Scientist: The target is an archaeal winged helix-turn-helix protein, or possibly one domain of it: MPIRKNTLGKDLEVALQVFDSRKKGEEVYFSKLVKILDGRISRNRISQALDRLFDDGILTAEFKKINNKWARVYTVAGEAEVLLEDIYNQVSKD

The starting binder is a nanobody, numbered sequentially rather than by an antibody scheme: QVQLVESGGGLVQAGGSLRLSCGASGTSFSIYITGWYRQASGKQRELVASIFSSGSTFYADSVKGRFTISRDNAKNTVYLQMNSLKPEDTAVYYCKAAIRRRKPSSFYWGQGTQVTVSS

Co-folded model of the target and the binder:
């Protein structure tokens, strides 16, 4: 049985997922994050993390039409991008 | 304009401890989200630790278990407690922080403080 060696706080894990998905050119909206993080972070915790990250100025958001439905699409705020990129790069190294 | 000021660096024997502080100057701006970085001579700058408004923290593997980042909102100060210091921890340490005001936050850099760990 694998033992998890590193754990991130929920807010940080959500922020890094937004950064990673945007780096891959993907639109990031709530229901997509719920699907990506299924089994790791609950729907309610993802919603709370997104709210805190938006209020903190780490994420910004805009409404866009995704598959003919309006969705709030999240991105890393430009001012926070360097911090999150540095964290992302450190987490990716072994 | 807001400026971040690091303090607490110095010379210490291996196995010793230091506490770095990062504070905002200028006015009533609150330090909000902080990343501590270090740069050893001849190496690239690396992120050491960060703390978010939620209290979530991140630590580089090289310092996990030895370093602790914390925030004192009353003093508007972020600390990096460095225990069990090793010669490899020798570097200039500087903070990067978001400063909250009524408008959207911006990130600022400190000027750095030298930490030297002798064997």
């Amino acid at each position: 049985m694998p033992i998890r060696k590193n754990t991130l706080g929920k807010d940080l894990e959500v922020a890094l997922q937004v950064f990673d998905s945007r780096k891959k050119g993907e639109e990031v909206y709530f229901s997509k994050l719920v699907k990506i993080l299924d089994g790791r972070i609950s729907r309610n915790r993802i919603s709370q993390a997104l709210d805190r990250l938006f209020d903190d100025g780490i994420l910004t958001a805009e409404f866009k039409k995704i598959n003919n439905k309006w969705a709030r699409v999240y991105t890393v705020a430009g001012e926070a991008e360097v911090l999150l990129e540095d964290i992302y790069n450190q987490v990716s190294k072994d | 304009q807001v400026q971040l000021v690091e303090s607490g660096g110095g010379l210490v024997q291996a196995g010793g401890s230091l506490r770095l502080s990062c504070g905002a100057s200028g006015t009533s701006f609150s330090i909000y989200i902080t990343g501590w970085y270090r740069q050893a001579s001849g190496k690239q700058r690396e992120l050491v630790a960060s703390i978010f408004s939620s209290g979530s923290t991140f630590y580089a593997d090289s310092v996990k278990g030895r370093f602790t980042i914390s925030r004192d909102n009353a003093k508007n100060t972020v600390y990096l407690q460095m225990n069990s210091l090793k010669p490899e921890d020798t570097a200039v340490y500087y903070c990067k922080a978001a400063i909250r005001r009524r408008k959207p936050s911006s990130f600022y850099w400190g000027q750095g403080t030298q930490v030297t760990v002798s064997s």

Where does it sit?

Colleague: On a largely helical surface, where the target's Leu12, Ile58, Leu83, Leu84 and Ile87 offer hydrophobic contact among acidic residues such as Asp11, Asp56, Glu79 and Asp86. All structures and interface outcomes here are computational predictions, not measurements.

Scientist: What does Tyr32His do in the binder's CDR1?

Colleague: Predicted affinity holds level, so the starting design remains the incumbent. Either ring only grazes the target's Asp56, suggesting that neither contributes much in this pose.

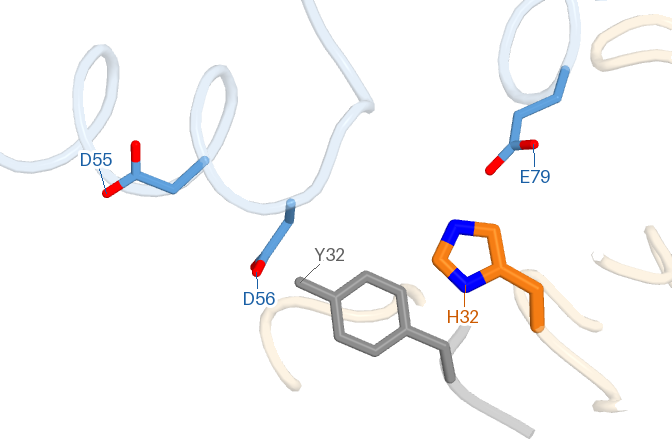
Tyr32His near target Asp55, Asp56 and Glu79, with the old side chain gray, the new one orange and target residues blue. Throughout, dashed lines are the polar contacts of just the one model drawn; the text counts only contacts that most of the models share.

Scientist: And Arg100Asn, in CDR3?

Colleague: Computed binding hardly moves, and Arg100 stays. Asparagine gives up the salt bridge to the target's Asp56, while the binder's Phe52 gains contact with target Ile58. That bridge appears dispensable here.

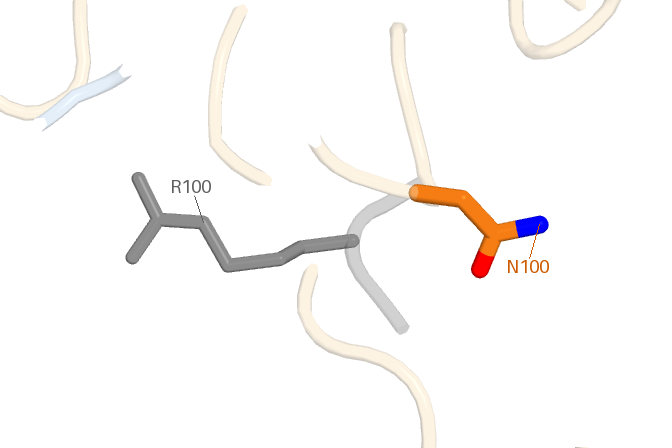
Arg100Asn, with the old binder overlaid on the new pose and no target residue near enough to draw.

Scientist: What about Phe107Met, in the same loop?

Colleague: It ties by the score and isn't kept. Phenylalanine rests against the target's Glu79, Ala80 and Leu83, whereas methionine merely brushes Glu79 and Leu83. The pose shifts, and new packing by the binder's Ile33, Ser50 and Phe52 may compensate.

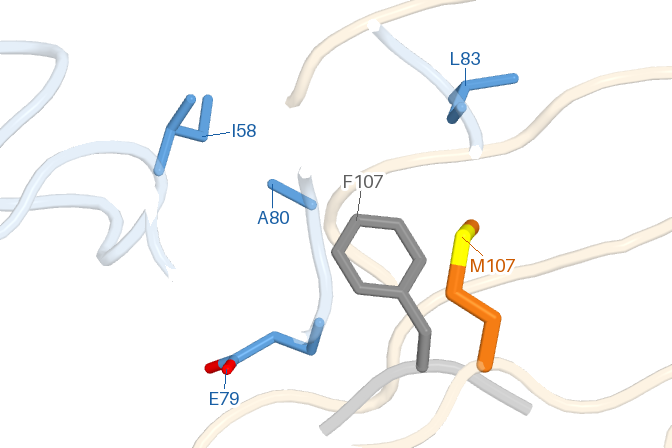
Phe107Met beside target Ile58, Glu79, Ala80 and Leu83.

Scientist: How does Phe52Leu fare in CDR2?

Colleague: It comes out far ahead in the prediction and becomes the incumbent. Phenylalanine contacts the target's Leu12, Leu84 and Ile87; leucine keeps Leu12 and otherwise meets Asp11 and Ile58. The binder repositions, and its Tyr32 now lies against target Ile58 and hydrogen-bonds to Glu79. A smaller hydrophobic side chain plausibly lets the surfaces settle together better.

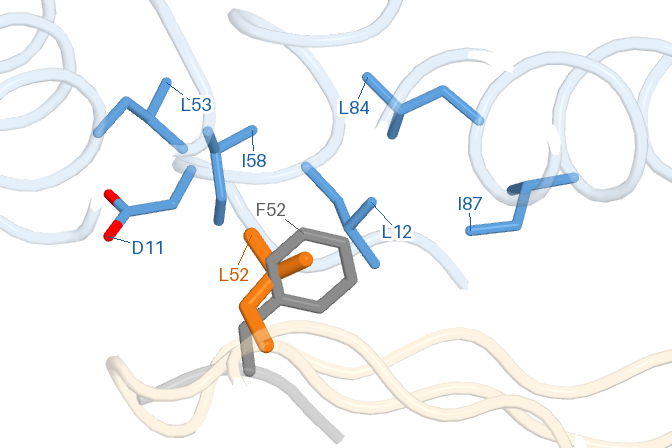
Phe52Leu among target Asp11, Leu12, Leu53, Ile58, Leu84 and Ile87.

Scientist: On that background, what does Tyr32Leu do?

Colleague: Predicted affinity rises sharply, and this mutant takes over. Leucine trades tyrosine's contacts with the target's Ile58, Glu79 and Ala80, hydrogen bond included, for packing on Gly57. The binder's Ser53 also gains packing on target Asp56, and its Ala98 on Leu83. Removing the ring may let these neighbors fit better.

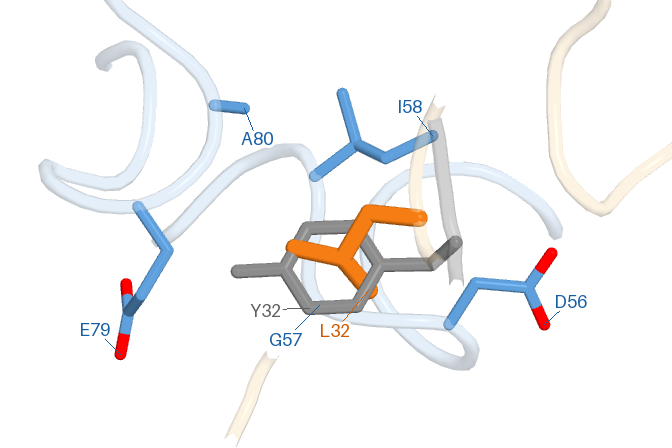
Tyr32Leu near target Asp56, Gly57, Ile58, Glu79 and Ala80.

Scientist: And Thr57Pro, in CDR2?

Colleague: It draws level in the prediction, so threonine stays. Both residues make a backbone-to-backbone hydrogen bond with the target's Gly9, which probably explains why the side chain matters little.

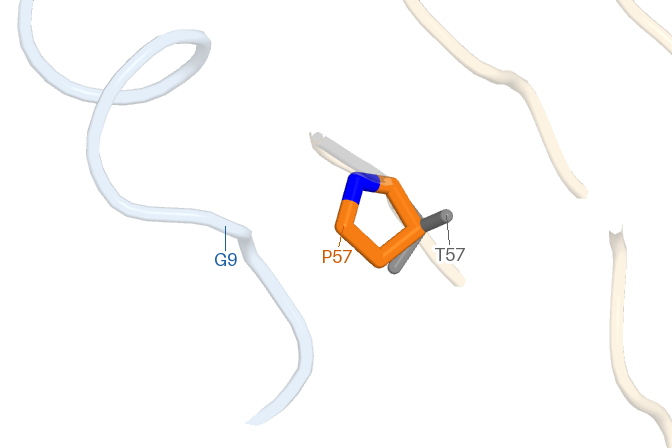
Thr57Pro next to target Gly9.

Scientist: What happens with Lys96His, at the base of CDR3?

Colleague: Computed binding goes down steeply, and the incumbent stands. Lysine lies along the target's Leu83 and forms a salt bridge with Asp86. Histidine, shorter and mostly uncharged, holds no stable contact, so reach and charge both seem valuable here.

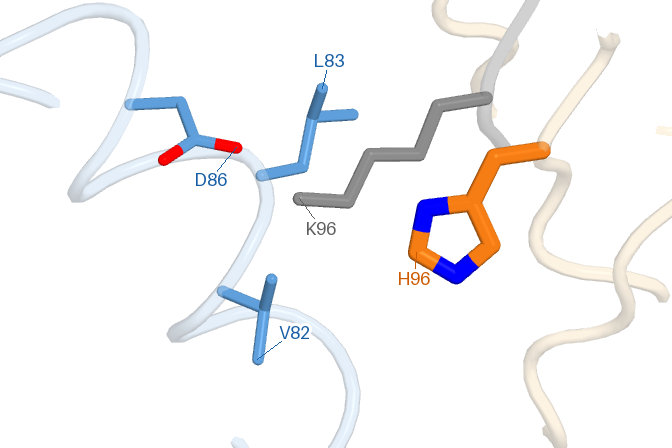
Lys96His beside target Val82, Leu83 and Asp86.

Scientist: How about Leu32Phe?

Colleague: That mutant is predicted to bind much more weakly, and leucine stays. The ring leaves the target's Gly57 for Ile58, Glu79 and Ala80, as tyrosine had it, and the packing gained by binder Ser53 and Ala98 disappears. Aromatic bulk seems to hinder the surrounding fit.

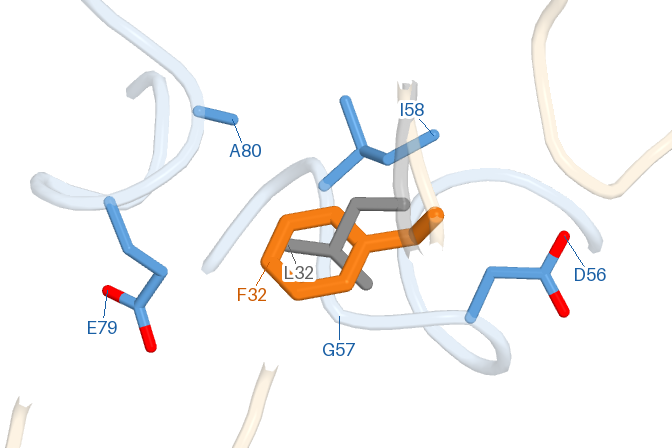
Leu32Phe near target Asp56, Gly57, Ile58, Glu79 and Ala80.

Scientist: What does Ser53His do in CDR2?

Colleague: Predicted affinity is about the same, so the change isn't adopted. Histidine still presses against the target's Asp56 but lacks serine's hydrogen bond to it, which therefore looks nonessential.

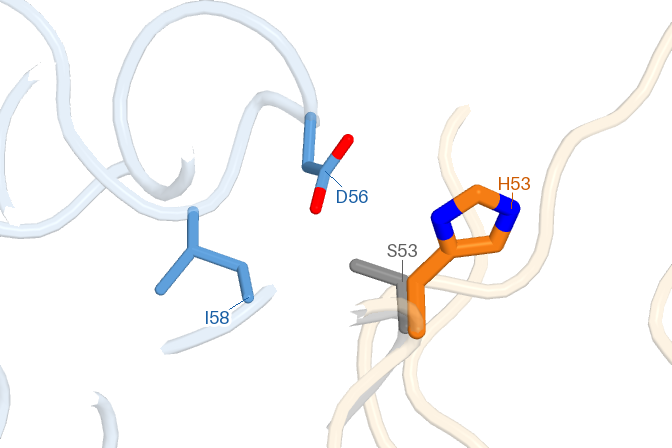
Ser53His beside target Asp56 and Ile58.

Scientist: And Leu32Ile?

Colleague: It is neither superior nor inferior by the score, and Leu32 remains. Isoleucine exchanges the target's Gly57 for Ile58, Glu79 and Ala80. Phenylalanine touches those same residues, so the contacts alone don't explain the difference; a compact aliphatic shape may be what counts.

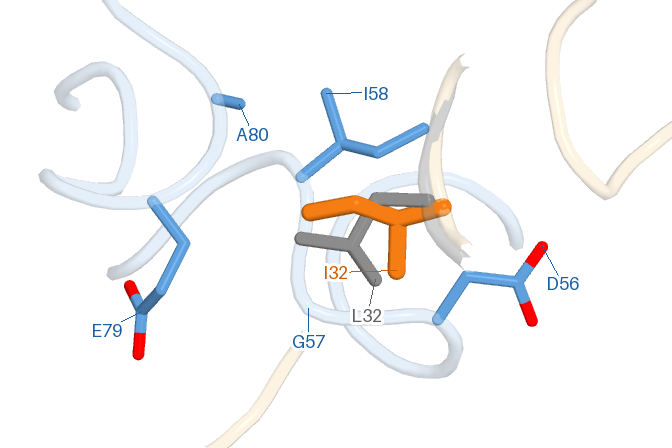
Leu32Ile near target Asp56, Gly57, Ile58, Glu79 and Ala80.

Scientist: What about Leu52Val?

Colleague: Computed binding is essentially unchanged, as is the incumbent. Valine lets go of the target's Asp11 but retains Leu12 and Ile58, suggesting that this hydrophobic pair matters most at that position.

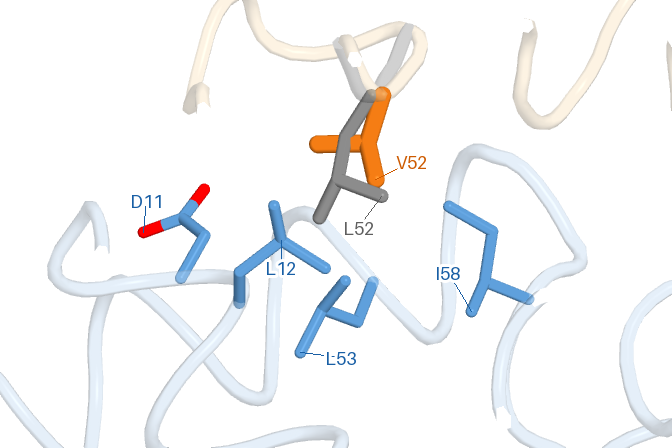
Leu52Val among target Asp11, Leu12, Leu53 and Ile58.

Scientist: How does Ile33Val/Ala98His do, spanning CDR1 and CDR3?

Colleague: It falls far behind in the prediction and is dropped. Isoleucine covers the target's Ala80, Leu83 and Leu84, while valine keeps only Leu83 and adds Ile58. Position 98 switches from target Leu83 to Glu79. Poorer hydrophobic coverage is a plausible cause, but neither change can be blamed separately.

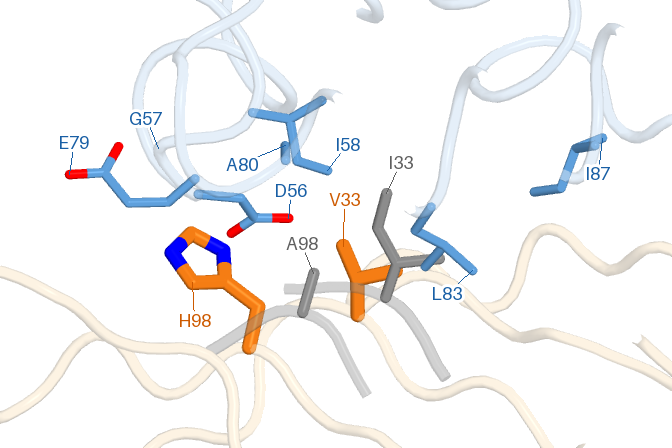
Ile33Val/Ala98His near target Asp56, Gly57, Ile58, Glu79, Ala80, Leu83 and Ile87.

Scientist: And Ser54Asp/Ala97Asp, in CDR2 and CDR3?

Colleague: The pair is markedly inferior by the score and is set aside. In the incumbent, Ser54 hydrogen-bonds to the target's Asp11 and Ala97 skims Leu83. The mutant has no reliably predicted placement, so its contacts are unknown. Repulsion from this acidic surface could be responsible, through either aspartate or both.

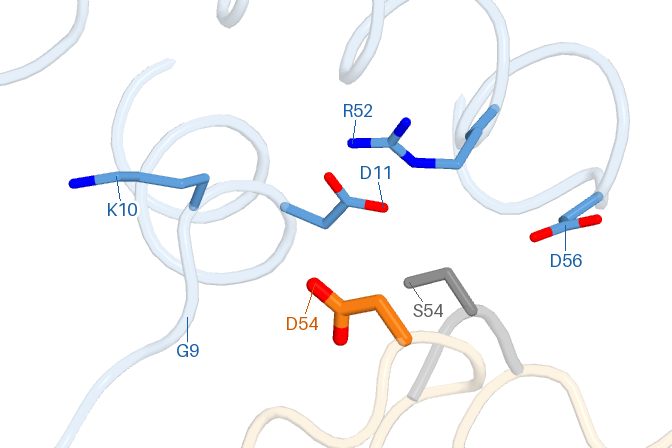
Ser54Asp near target Gly9, Lys10, Asp11, Arg52 and Asp56.

Scientist: What comes of Gly35Leu/Ser50Phe, in CDR1 and CDR2?

Colleague: Predicted affinity falls a long way, so neither is carried forward. Leucine packs on the target's Leu83, which glycine scarcely reaches, and phenylalanine adds Leu12 and Leu83 to serine's contact with Ile87. But the pose moves, pulling the binder's Ile33 off target Ala80 and Leu83. Together, the larger side chains may crowd the interface.

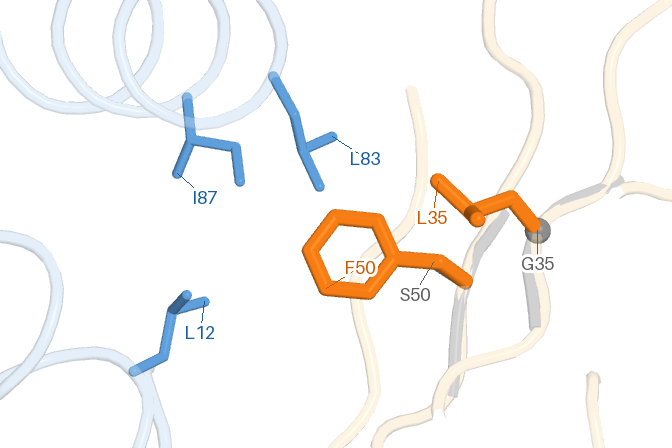
Gly35Leu/Ser50Phe by target Leu12, Leu83 and Ile87, with the old binder overlaid on the new pose.

Scientist: What about Ser53Arg/Phe107Leu?

Colleague: This mutant is predicted to bind more tightly and becomes the incumbent. Arginine packs on the target's Asp56 without serine's hydrogen bond or a salt bridge. Phe107 by now contacts just target Val82, whereas leucine meets Glu79, Val82 and Leu83 and hydrogen-bonds to Glu79 through its own backbone. Broader packing and positive charge near acids could both help; their shares can't be separated.

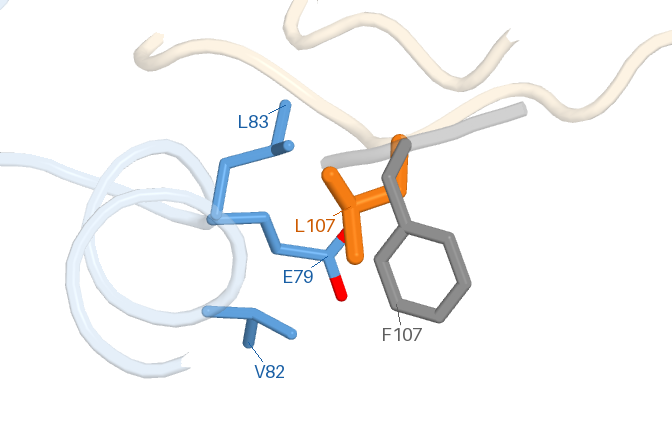
Phe107Leu against target Glu79, Val82 and Leu83.

Scientist: And Ser56Tyr, in CDR2?

Colleague: Computed binding goes down heavily, so serine stays. Its small hydroxyl side chain sits where it can hydrogen-bond to the backbone of the target's Gly9, Asp11 and Leu12. Tyrosine bonds to Lys10 instead, and the binder's Thr57 and Tyr59 lose their backbone bonds to target Gly9 and Thr7. The ring probably pries these segments apart.

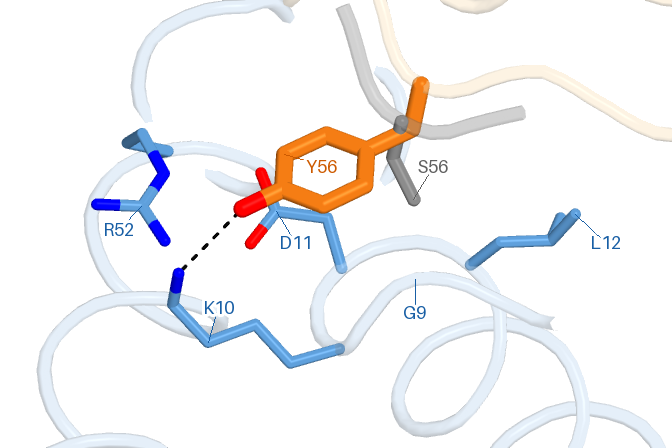
Ser56Tyr near target Gly9, Lys10, Asp11, Leu12 and Arg52.

Scientist: Which design is best overall?

Colleague: The one carrying Tyr32Leu/Phe52Leu/Ser53Arg/Phe107Leu, which comes out far ahead of the start and has a confidently predicted interface: QVQLVESGGGLVQAGGSLRLSCGASGTSFSILITGWYRQASGKQRELVASILRSGSTFYADSVKGRFTISRDNAKNTVYLQMNSLKPEDTAVYYCKAAIRRRKPSSLYWGQGTQVTVSS

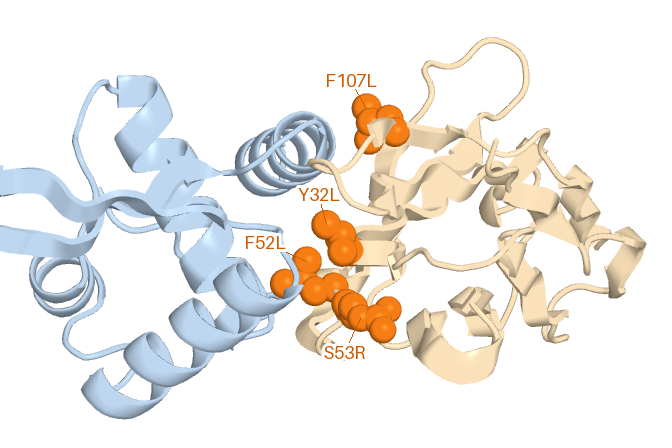
The final complex, with target pale blue, binder pale orange and side chains that differ from the start as orange spheres.

Scientist: So what does this target want from a binder?

Colleague: The predictions favor compact aliphatic side chains at binder positions 32 and 52: leucine or isoleucine near the target's Gly57 and Ile58, and leucine or valine against Leu12 and Ile58. They favor Lys96 reaching target Asp86, and a small polar Ser56 bonding to the backbone around Gly9.

The best model also has binder Ile33 covering target Leu83 and Leu84, with Tyr37, Leu47 and Phe58 continuing along that helix. Arg53 and Leu107 are supported only as a pair.

The predictions disfavor aromatic rings at 32, 52 and 56 and histidine at 96. From the paired changes, they also argue against enlarging 35 and 50 together, combining Val33 with His98, and placing aspartates at both 54 and 97.